# A nanobody against MoaC, edit by edit

The target was bacterial cyclic pyranopterin monophosphate synthase, MoaC: MVDVAAKPVQYRRATASGRLKCRPATTRALLEEALPKGDALAVAQIAGIQAAKRTSELVPLCHPLPLEHVEVSFEVKRGHIAISCTVCAHARTGVEMEALAGVCGAALALYDMCKAVDRTMVIESVRVEEKIKV

The starting binder was a nanobody: QVQLQESGGGLVQAGGSLRLSCAASGNIVSRYSMGWYRQAPGKEREFVAAILRSGKTYYADSVKGRFTISRDNAKNTVYLQMNSLKPEDTAVYYCASLTFNYWGQGTQVTVSS

Predicted complex (target, then binder):
Amino acid sequence: MVDVAAKPVQYRRATASGRLKCRPATTRALLEEALPKGDALAVAQIAGIQAAKRTSELVPLCHPLPLEHVEVSFEVKRGHIAISCTVCAHARTGVEMEALAGVCGAALALYDMCKAVDRTMVIESVRVEEKIKV
Amino acid sequence: QVQLQESGGGLVQAGGSLRLSCAASGNIVSRYSMGWYRQAPGKEREFVAAILRSGKTYYADSVKGRFTISRDNAKNTVYLQMNSLKPEDTAVYYCASLTFNYWGQGTQVTVSS
């Protein structure tokens, strides 16, 4: 765990993105709610929010942070699902790891929800898009 | 065409209770995972509570233990029981489907100290 006691508290925002590559039939099944486990995007949204808030449980050297805003959103395309997570907090360290964790949590949930109908899926292009410190 | 309509908002003293209702014009409550979101003046809209089609519920940490989401599929209605209200709960509350961009018009909740 990084010692942040000497760092100032500042407004921090980070946005991360990623995508779940899949077959067009898979995104159609998701939108038509024809998946065996039900509402994939709803489950994935909750999973992403929880993952962002619990990042210190996944990344041992990250400090637990009281996040003030976590937004997870999706854009469903023909052959992939685009995932975005934006996190805001007033903190002594940045929140890019929380944003990345949110994307990964959502992606894992989407993968799990769709795997019965698609065995080709790839979680890819997970990256930090933006960091802001004020 | 799907419409969501919230009701039950109002002015209440801190420590009080309100029950919000969200009536749908279709079979949306039984078909989709539903949630409540809120937006205080000058702030981003935030997640409050969700009820999945399976019946499993999730809550934001700030309301856990105080708020209860439920639904009645026969009445096509989602509820948010809000107990132990705090001034920080003051916001416009929106009912929504979690995934398909069906949103209500919102109902104002104001909690006075």

The site included the target's helical residues Leu41, Ala42, Val43, Ile46 and Ile49, all hydrophobic, with polar Gln45 among them. The target also offered charges, including Glu33 and Asp39 in loops and Arg54 on a helix.

All structures and binding effects described here were predicted by computation, and none was measured. Numbering runs sequentially along each chain and follows no antibody scheme. Residues belong to the binder unless assigned to the target, and "the parent sequence" means the best design at the time.

## CDR1 and CDR3

The first variant had lysine in place of Arg31 and phenylalanine in place of Tyr32, and it ranked lower than the starting sequence. These CDR1 edits preserved a positive charge and an aromatic ring. Neither design could be placed reliably on the target, so contacts could not explain the difference.

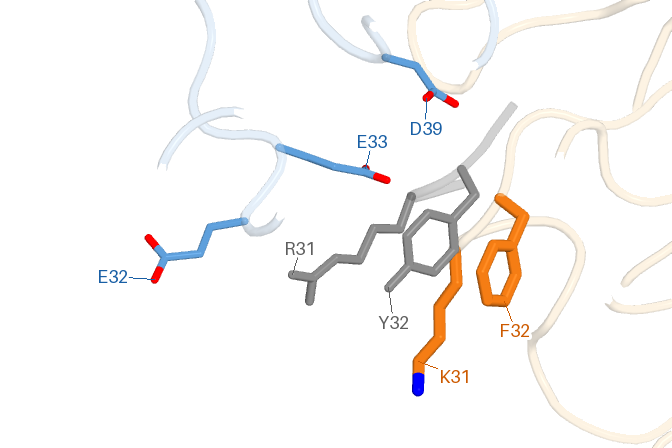
Lys31 and Phe32 near the target's Glu32, Glu33 and Asp39, with old side chains in gray, new ones in orange and target residues in blue. Here and below, any dashes link polar atoms that lie close in one sampled model; the description keeps to bonds found in a majority of the models.

With methionine in place of Leu98, predicted binding was stronger, and this variant became the parent sequence. The binder now had a defined position, with Met98 of CDR3 resting against the target's Ala42 and Ile46. Methionine is longer than leucine and unbranched, which may have helped it settle onto this hydrophobic surface.

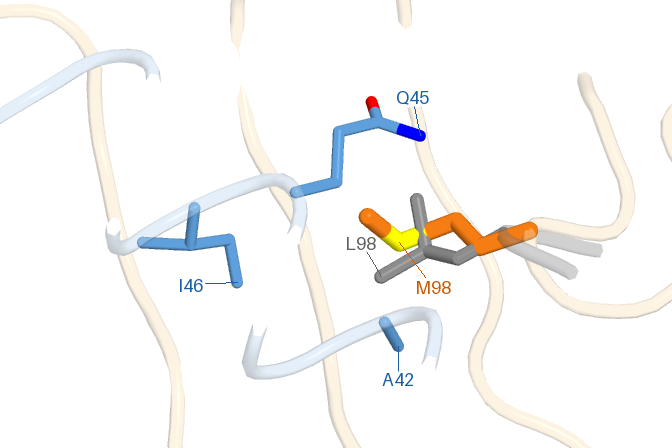
Methionine in place of Leu98, beside the target's Ala42, Gln45 and Ile46.

## Around the target's Asp39 and Ile46

A variant with tyrosine in place of Ser33 and isoleucine in place of Leu52 scored far below the parent sequence. Ser33 of CDR1 had lain against the target's Asp39 and hydrogen-bonded to it, while Leu52 of CDR2 had grazed the target's Asp39, Ala42, Val43 and Ile46. Afterwards no dependable binding arrangement emerged. A bulky ring at 33 may have crowded the interface, although isoleucine's different branching could also have mattered.

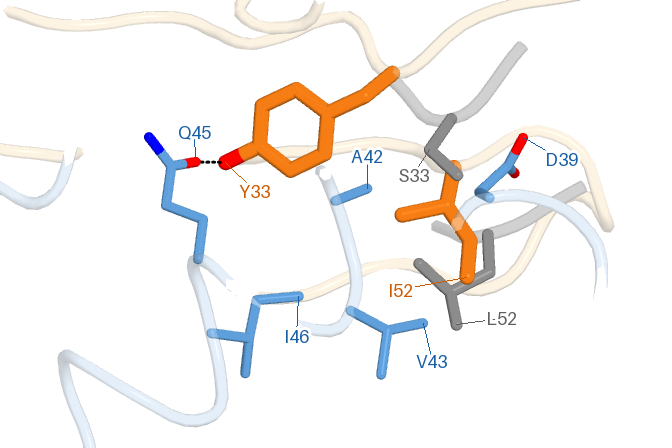
Tyr33 and Ile52, shown with the target's Asp39, Ala42, Val43 and Ile46.

Phenylalanine in place of Tyr58, together with serine in place of Phe100, made the modelled interaction stronger, and both edits were kept. The CDR2 ring at 58 stayed on the target's Ile46, while position 100 had no lasting contact before or after. Elsewhere, framework Asp61 gained a salt bridge to the target's Arg54, and Tyr32 lost its packing against the target's Glu33. A ring without a hydroxyl plausibly suited its nonpolar partner, but either edit could have been responsible.

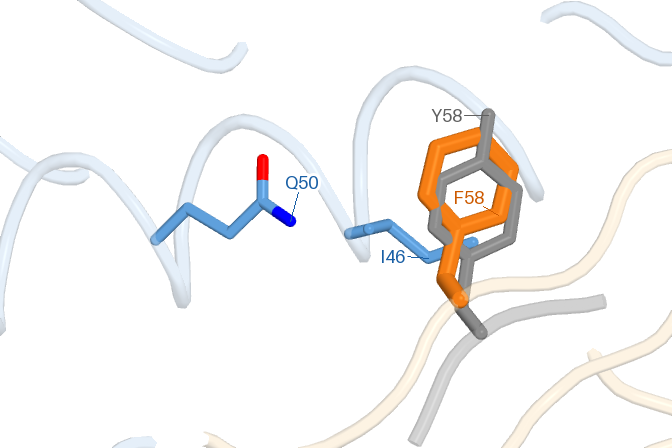
Phenylalanine in place of Tyr58, beside the target's Ile46 and Gln50.

Next came glycine in place of Ser33 and lysine in place of Arg53, a pairing that was inferior by the score. Gly33 gave up serine's hydrogen bond and only brushed the target's Asp39. Arg53 had made slight contact with the target's Glu33, whereas Lys53 leaned on the target's Asp39 and bonded to it through the backbone. That gain apparently failed to offset the loss of a side chain at 33 or of arginine's broad charged tip.

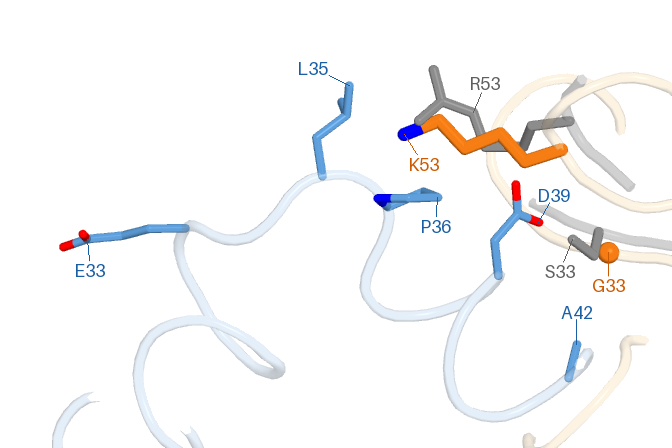
Gly33 and Lys53, with target residues including Glu33, Asp39 and Ala42.

With phenylalanine in place of Leu52 and tyrosine in place of Arg53, predicted binding was far weaker. Leu52 had skimmed the target's Ala42, Val43 and Ile46, and Arg53 the target's Glu33, but the variant had no reliable placement. Two adjacent rings may have been too bulky, and a positive charge was also lost beside an acidic loop.

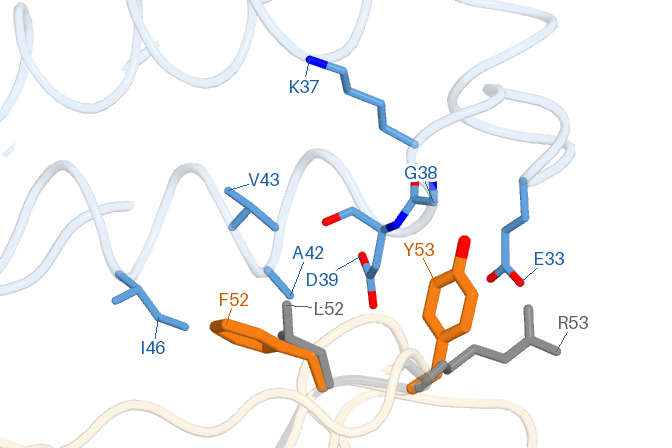
Phe52 and Tyr53, laid onto the parent sequence's pose near the target's Glu33, Asp39, Val43 and Ile46.

The variant carrying alanine in place of Ser33 and asparagine in place of Ser54 ranked higher and became the parent sequence. Ala33 packed against the target's Asp39 without serine's hydrogen bond, and position 54 still had no steady partner. Nearby, Leu52 gained packing and Arg53 a backbone hydrogen bond with that same aspartate, while Tyr32 returned to the target's Glu33. A methyl group may have let the loops sit more snugly, though an indirect effect of Asn54 could not be excluded.

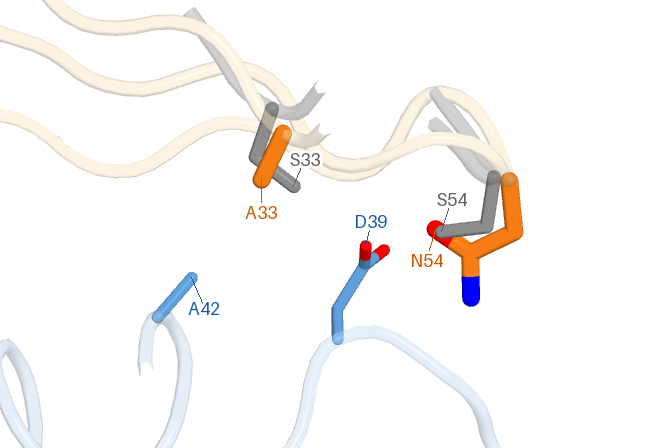
Ala33 and Asn54, shown with the target's Asp39 and Ala42.

## The target's helix from Ala42 to Ile46

Methionine in place of Leu52 and tryptophan in place of Phe58 gave a weaker modelled interaction. Position 52 kept its contact with the target's Asp39 but exchanged the target's Val43 for Ala42. Trp58 met the target's Ile46, as phenylalanine had. Both side chains remained hydrophobic, so shape was a likelier problem than chemical class.

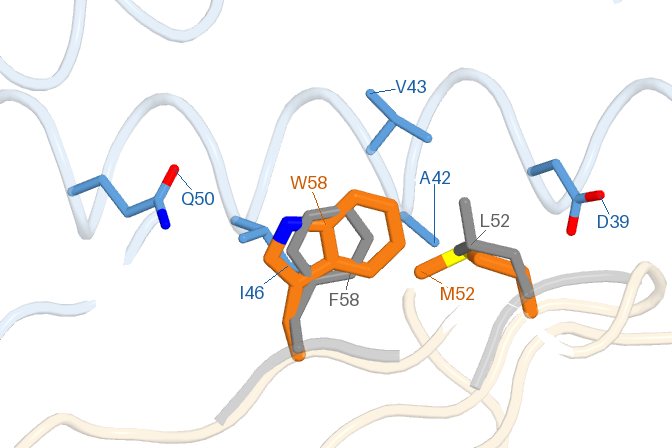
Met52 and Trp58, with the target's Asp39, Ala42, Val43, Ile46 and Gln50.

With arginine in place of Tyr32 and tyrosine in place of Leu52, the design ranked far lower. In the parent sequence, Tyr32 had rested on the target's Glu33, and Leu52 on the target's Asp39 and Val43. Arginine might have seemed a natural partner for glutamate, but the variant could not be positioned with confidence. This had now happened with both rings tried at 52, suggesting limited room there.

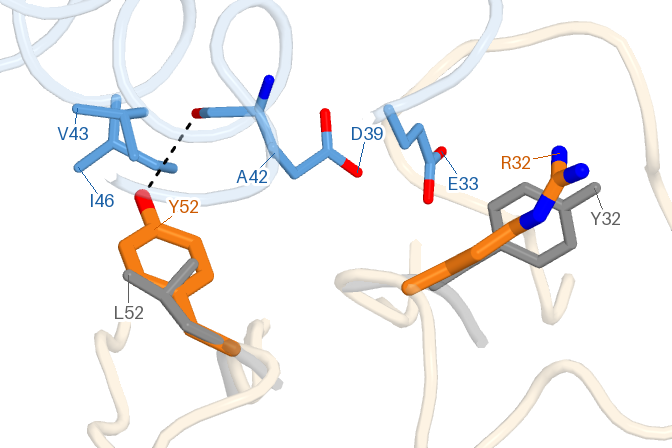
Arg32 and Tyr52, with target residues including Glu33, Asp39 and Val43.

Tyrosine in place of Phe58 was then combined with isoleucine in place of Met98, and the result was far inferior by the score. Tyr58 still met the target's Ile46, but Ile98 lost that residue and kept only the target's Ala42, which Thr99 now also contacted. Tyr32 and Leu52 lost their packing on the target's Glu33 and Val43, respectively. Like leucine, isoleucine may have lacked methionine's reach, although the restored hydroxyl at 58 could have contributed.

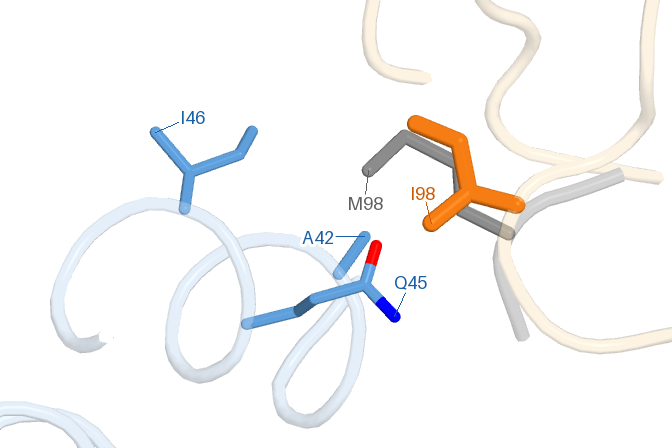
Isoleucine in place of Met98, beside the target's Ala42, Gln45 and Ile46.

## The rim of the interface

A variant with alanine in place of Ser100 and glycine in place of Asn101 scored above the parent sequence and replaced it. Neither CDR3 position held a persistent target contact in either design. However, Met98 gained a backbone hydrogen bond to the target's Gln45, and Arg53 took over from Tyr32 in packing against the target's Glu33. The effect was presumably indirect, perhaps because glycine allowed the loop to bend differently.

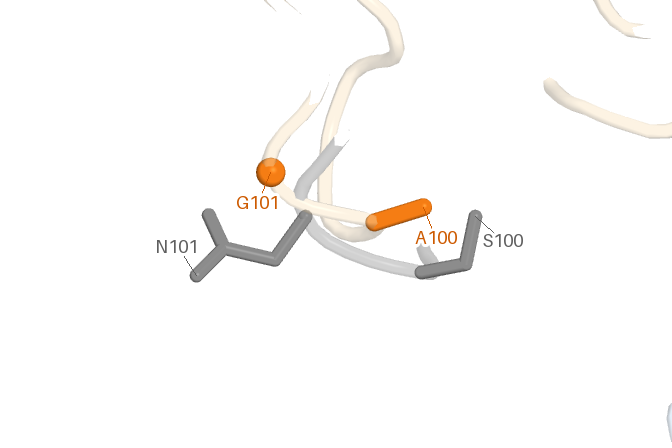
Ala100 and Gly101, with no target residue near enough to be drawn.

Phenylalanine in place of Tyr32 and asparagine in place of Tyr59 left predicted binding about the same, and the parent sequence was retained. Either ring at 32 only grazed the target's Glu33, and neither residue at 59 engaged the target steadily. These edits seemingly had little interface to disturb.

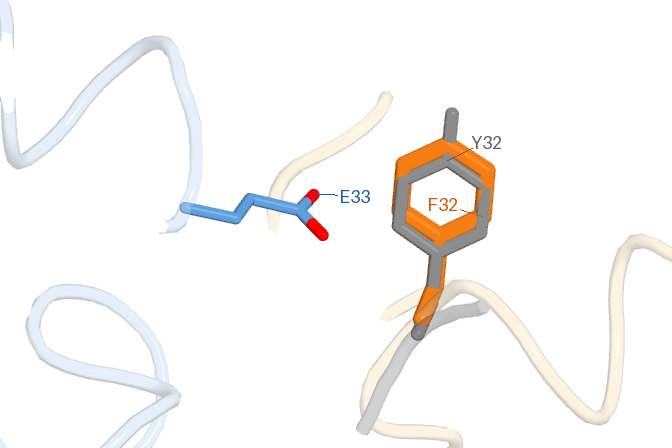
Phenylalanine in place of Tyr32, near the target's Glu33.

## CDR2 and its neighbouring loops

The modelled interaction got weaker with glycine in place of Asn54 and tyrosine in place of Phe58. Position 54 still brushed the target's Asp39, and position 58 still lay on the target's Ile46, but framework Phe47 lost its packing against that isoleucine. The added hydroxyl or a looser CDR2 may have shifted the fit.

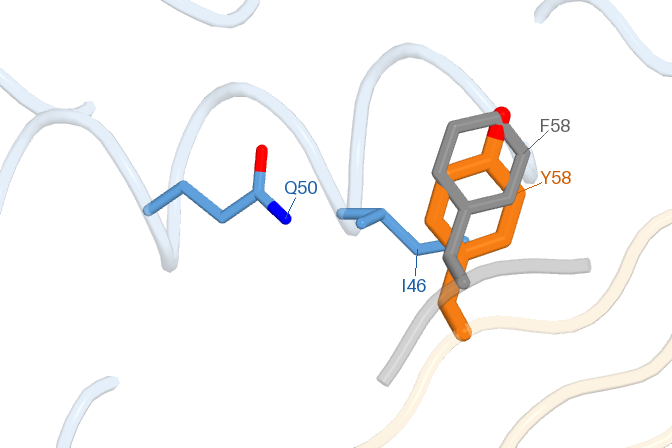
Tyrosine in place of Phe58, beside the target's Ile46 and Gln50.

Leucine in place of Tyr32, paired with tryptophan in place of Phe58, scored below the parent sequence. Leu32 kept a marginal contact with the target's Glu33 and Trp58 stayed on the target's Ile46, yet Leu52 came away from the target's Val43. Both Trp58 variants lost that contact, hinting that the larger ring displaced CDR2.

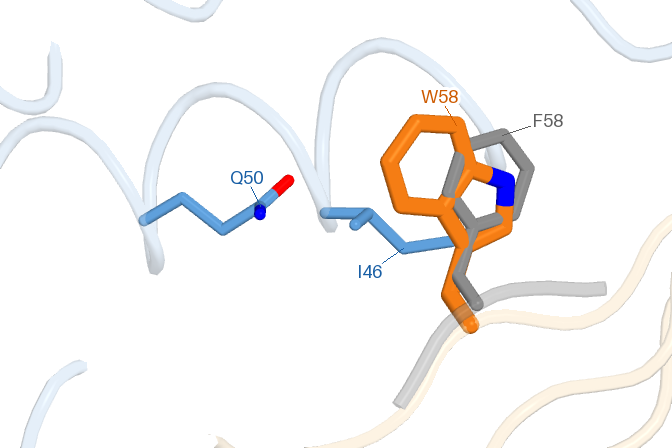
Tryptophan in place of Phe58, beside the target's Ile46 and Gln50.

With lysine in place of Arg53 and serine in place of Phe58, predicted binding was much weaker. Arg53 had packed against and formed salt bridges with the target's Glu33 and Asp39. Lysine kept the backbone hydrogen bond but lost the bridge to the aspartate and the packing on the glutamate. Ser58 still contacted the target's Ile46 and added a hydrogen bond to the target's Gln50. That bond evidently could not make up for the loss of a broad nonpolar ring, of arginine's ability to span both acids, or of both.

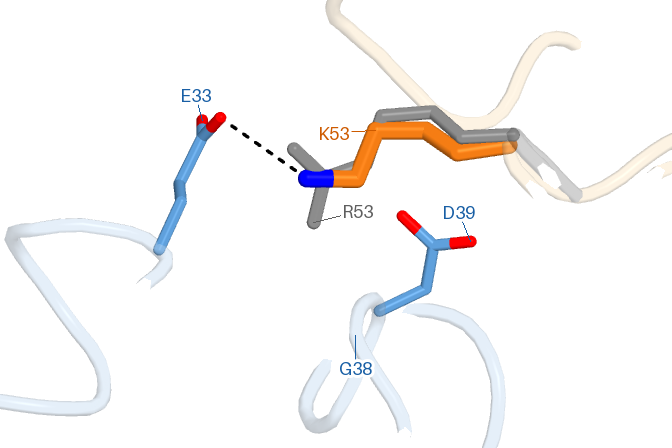
Lysine in place of Arg53, beside the target's Glu33, Gly38 and Asp39.

Tyrosine in place of Phe58 and asparagine in place of Gly101 restored two starting residues, and the variant ranked lower. The ring remained on the target's Ile46, position 101 still lacked a steady partner, and Thr99 gained contact with the target's Ala42. These contacts did not explain the decline.

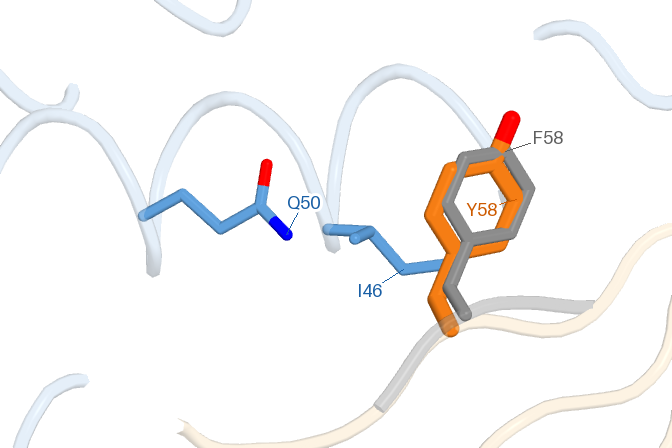
Tyr58 replacing phenylalanine, shown with the target's Ile46 and Gln50.

A variant with asparagine in place of both Arg31 and Thr99 was inferior by the score. Position 31 lost its light contact with the target's Glu33. Asn99 stayed against the target's Leu41 and added hydrogen bonds to that residue's backbone and to the target's Gln45, but Met98 lost its own backbone bond to that glutamine. New polar contacts must repay the cost of shedding water, and these may also have displaced a useful one. Removing the charge at 31 could have mattered too.

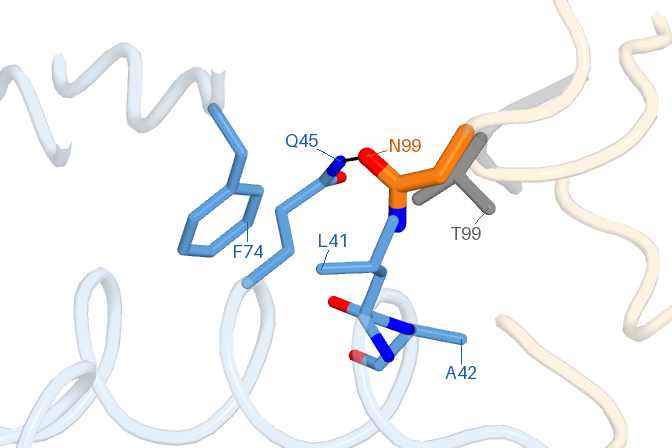
Asparagine in place of Thr99, near the target's Leu41, Ala42, Gln45 and Phe74.

## The whole interface

The best design overall carried Ala33, Asn54, Phe58, Met98, Ala100 and Gly101. It ranked far higher than the start and had a confidently predicted interface.

Its sequence was: QVQLQESGGGLVQAGGSLRLSCAASGNIVSRYAMGWYRQAPGKEREFVAAILRNGKTFYADSVKGRFTISRDNAKNTVYLQMNSLKPEDTAVYYCASMTAGYWGQGTQVTVSS

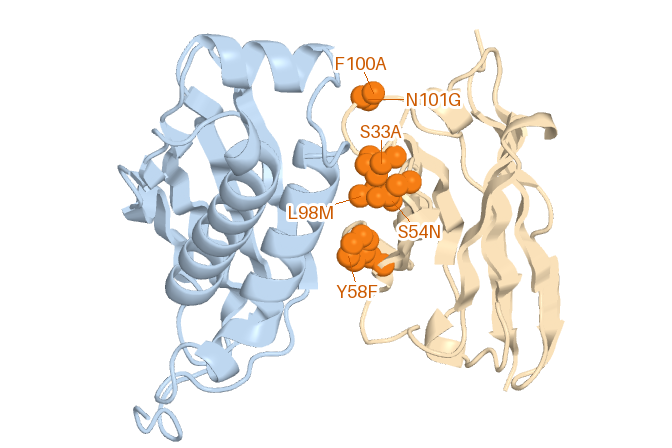
The final complex, with the target in pale blue, the binder in pale orange and side chains that differ from the start as orange spheres.

The predictions favored hydrophobic cover for the target's Ile46, supplied by Met98, Phe58 and Phe47. Long, flexible methionine at 98 had the clearest support, as the only edit tested alone. At 58, phenylalanine designs consistently outranked those with tyrosine, tryptophan or serine, though always with a second edit involved.

At the target's acidic Glu33 and Asp39, the predictions favored arginine at 53 to bridge both charges, small alanine at 33, and leucine at 52, which also reached the target's Val43. In CDR3, they favored Thr99 against the target's Leu41, followed by small residues at 100 and 101. Framework Tyr37, Glu44 and Asp61 met the target's Gln45, His69 and Arg54, respectively, but were never varied.

By the same predictions, the choices to avoid were aromatic rings at 33 or 52, branched side chains at 98, replacements for Arg53, and new hydrogen bonds gained at the expense of existing contacts.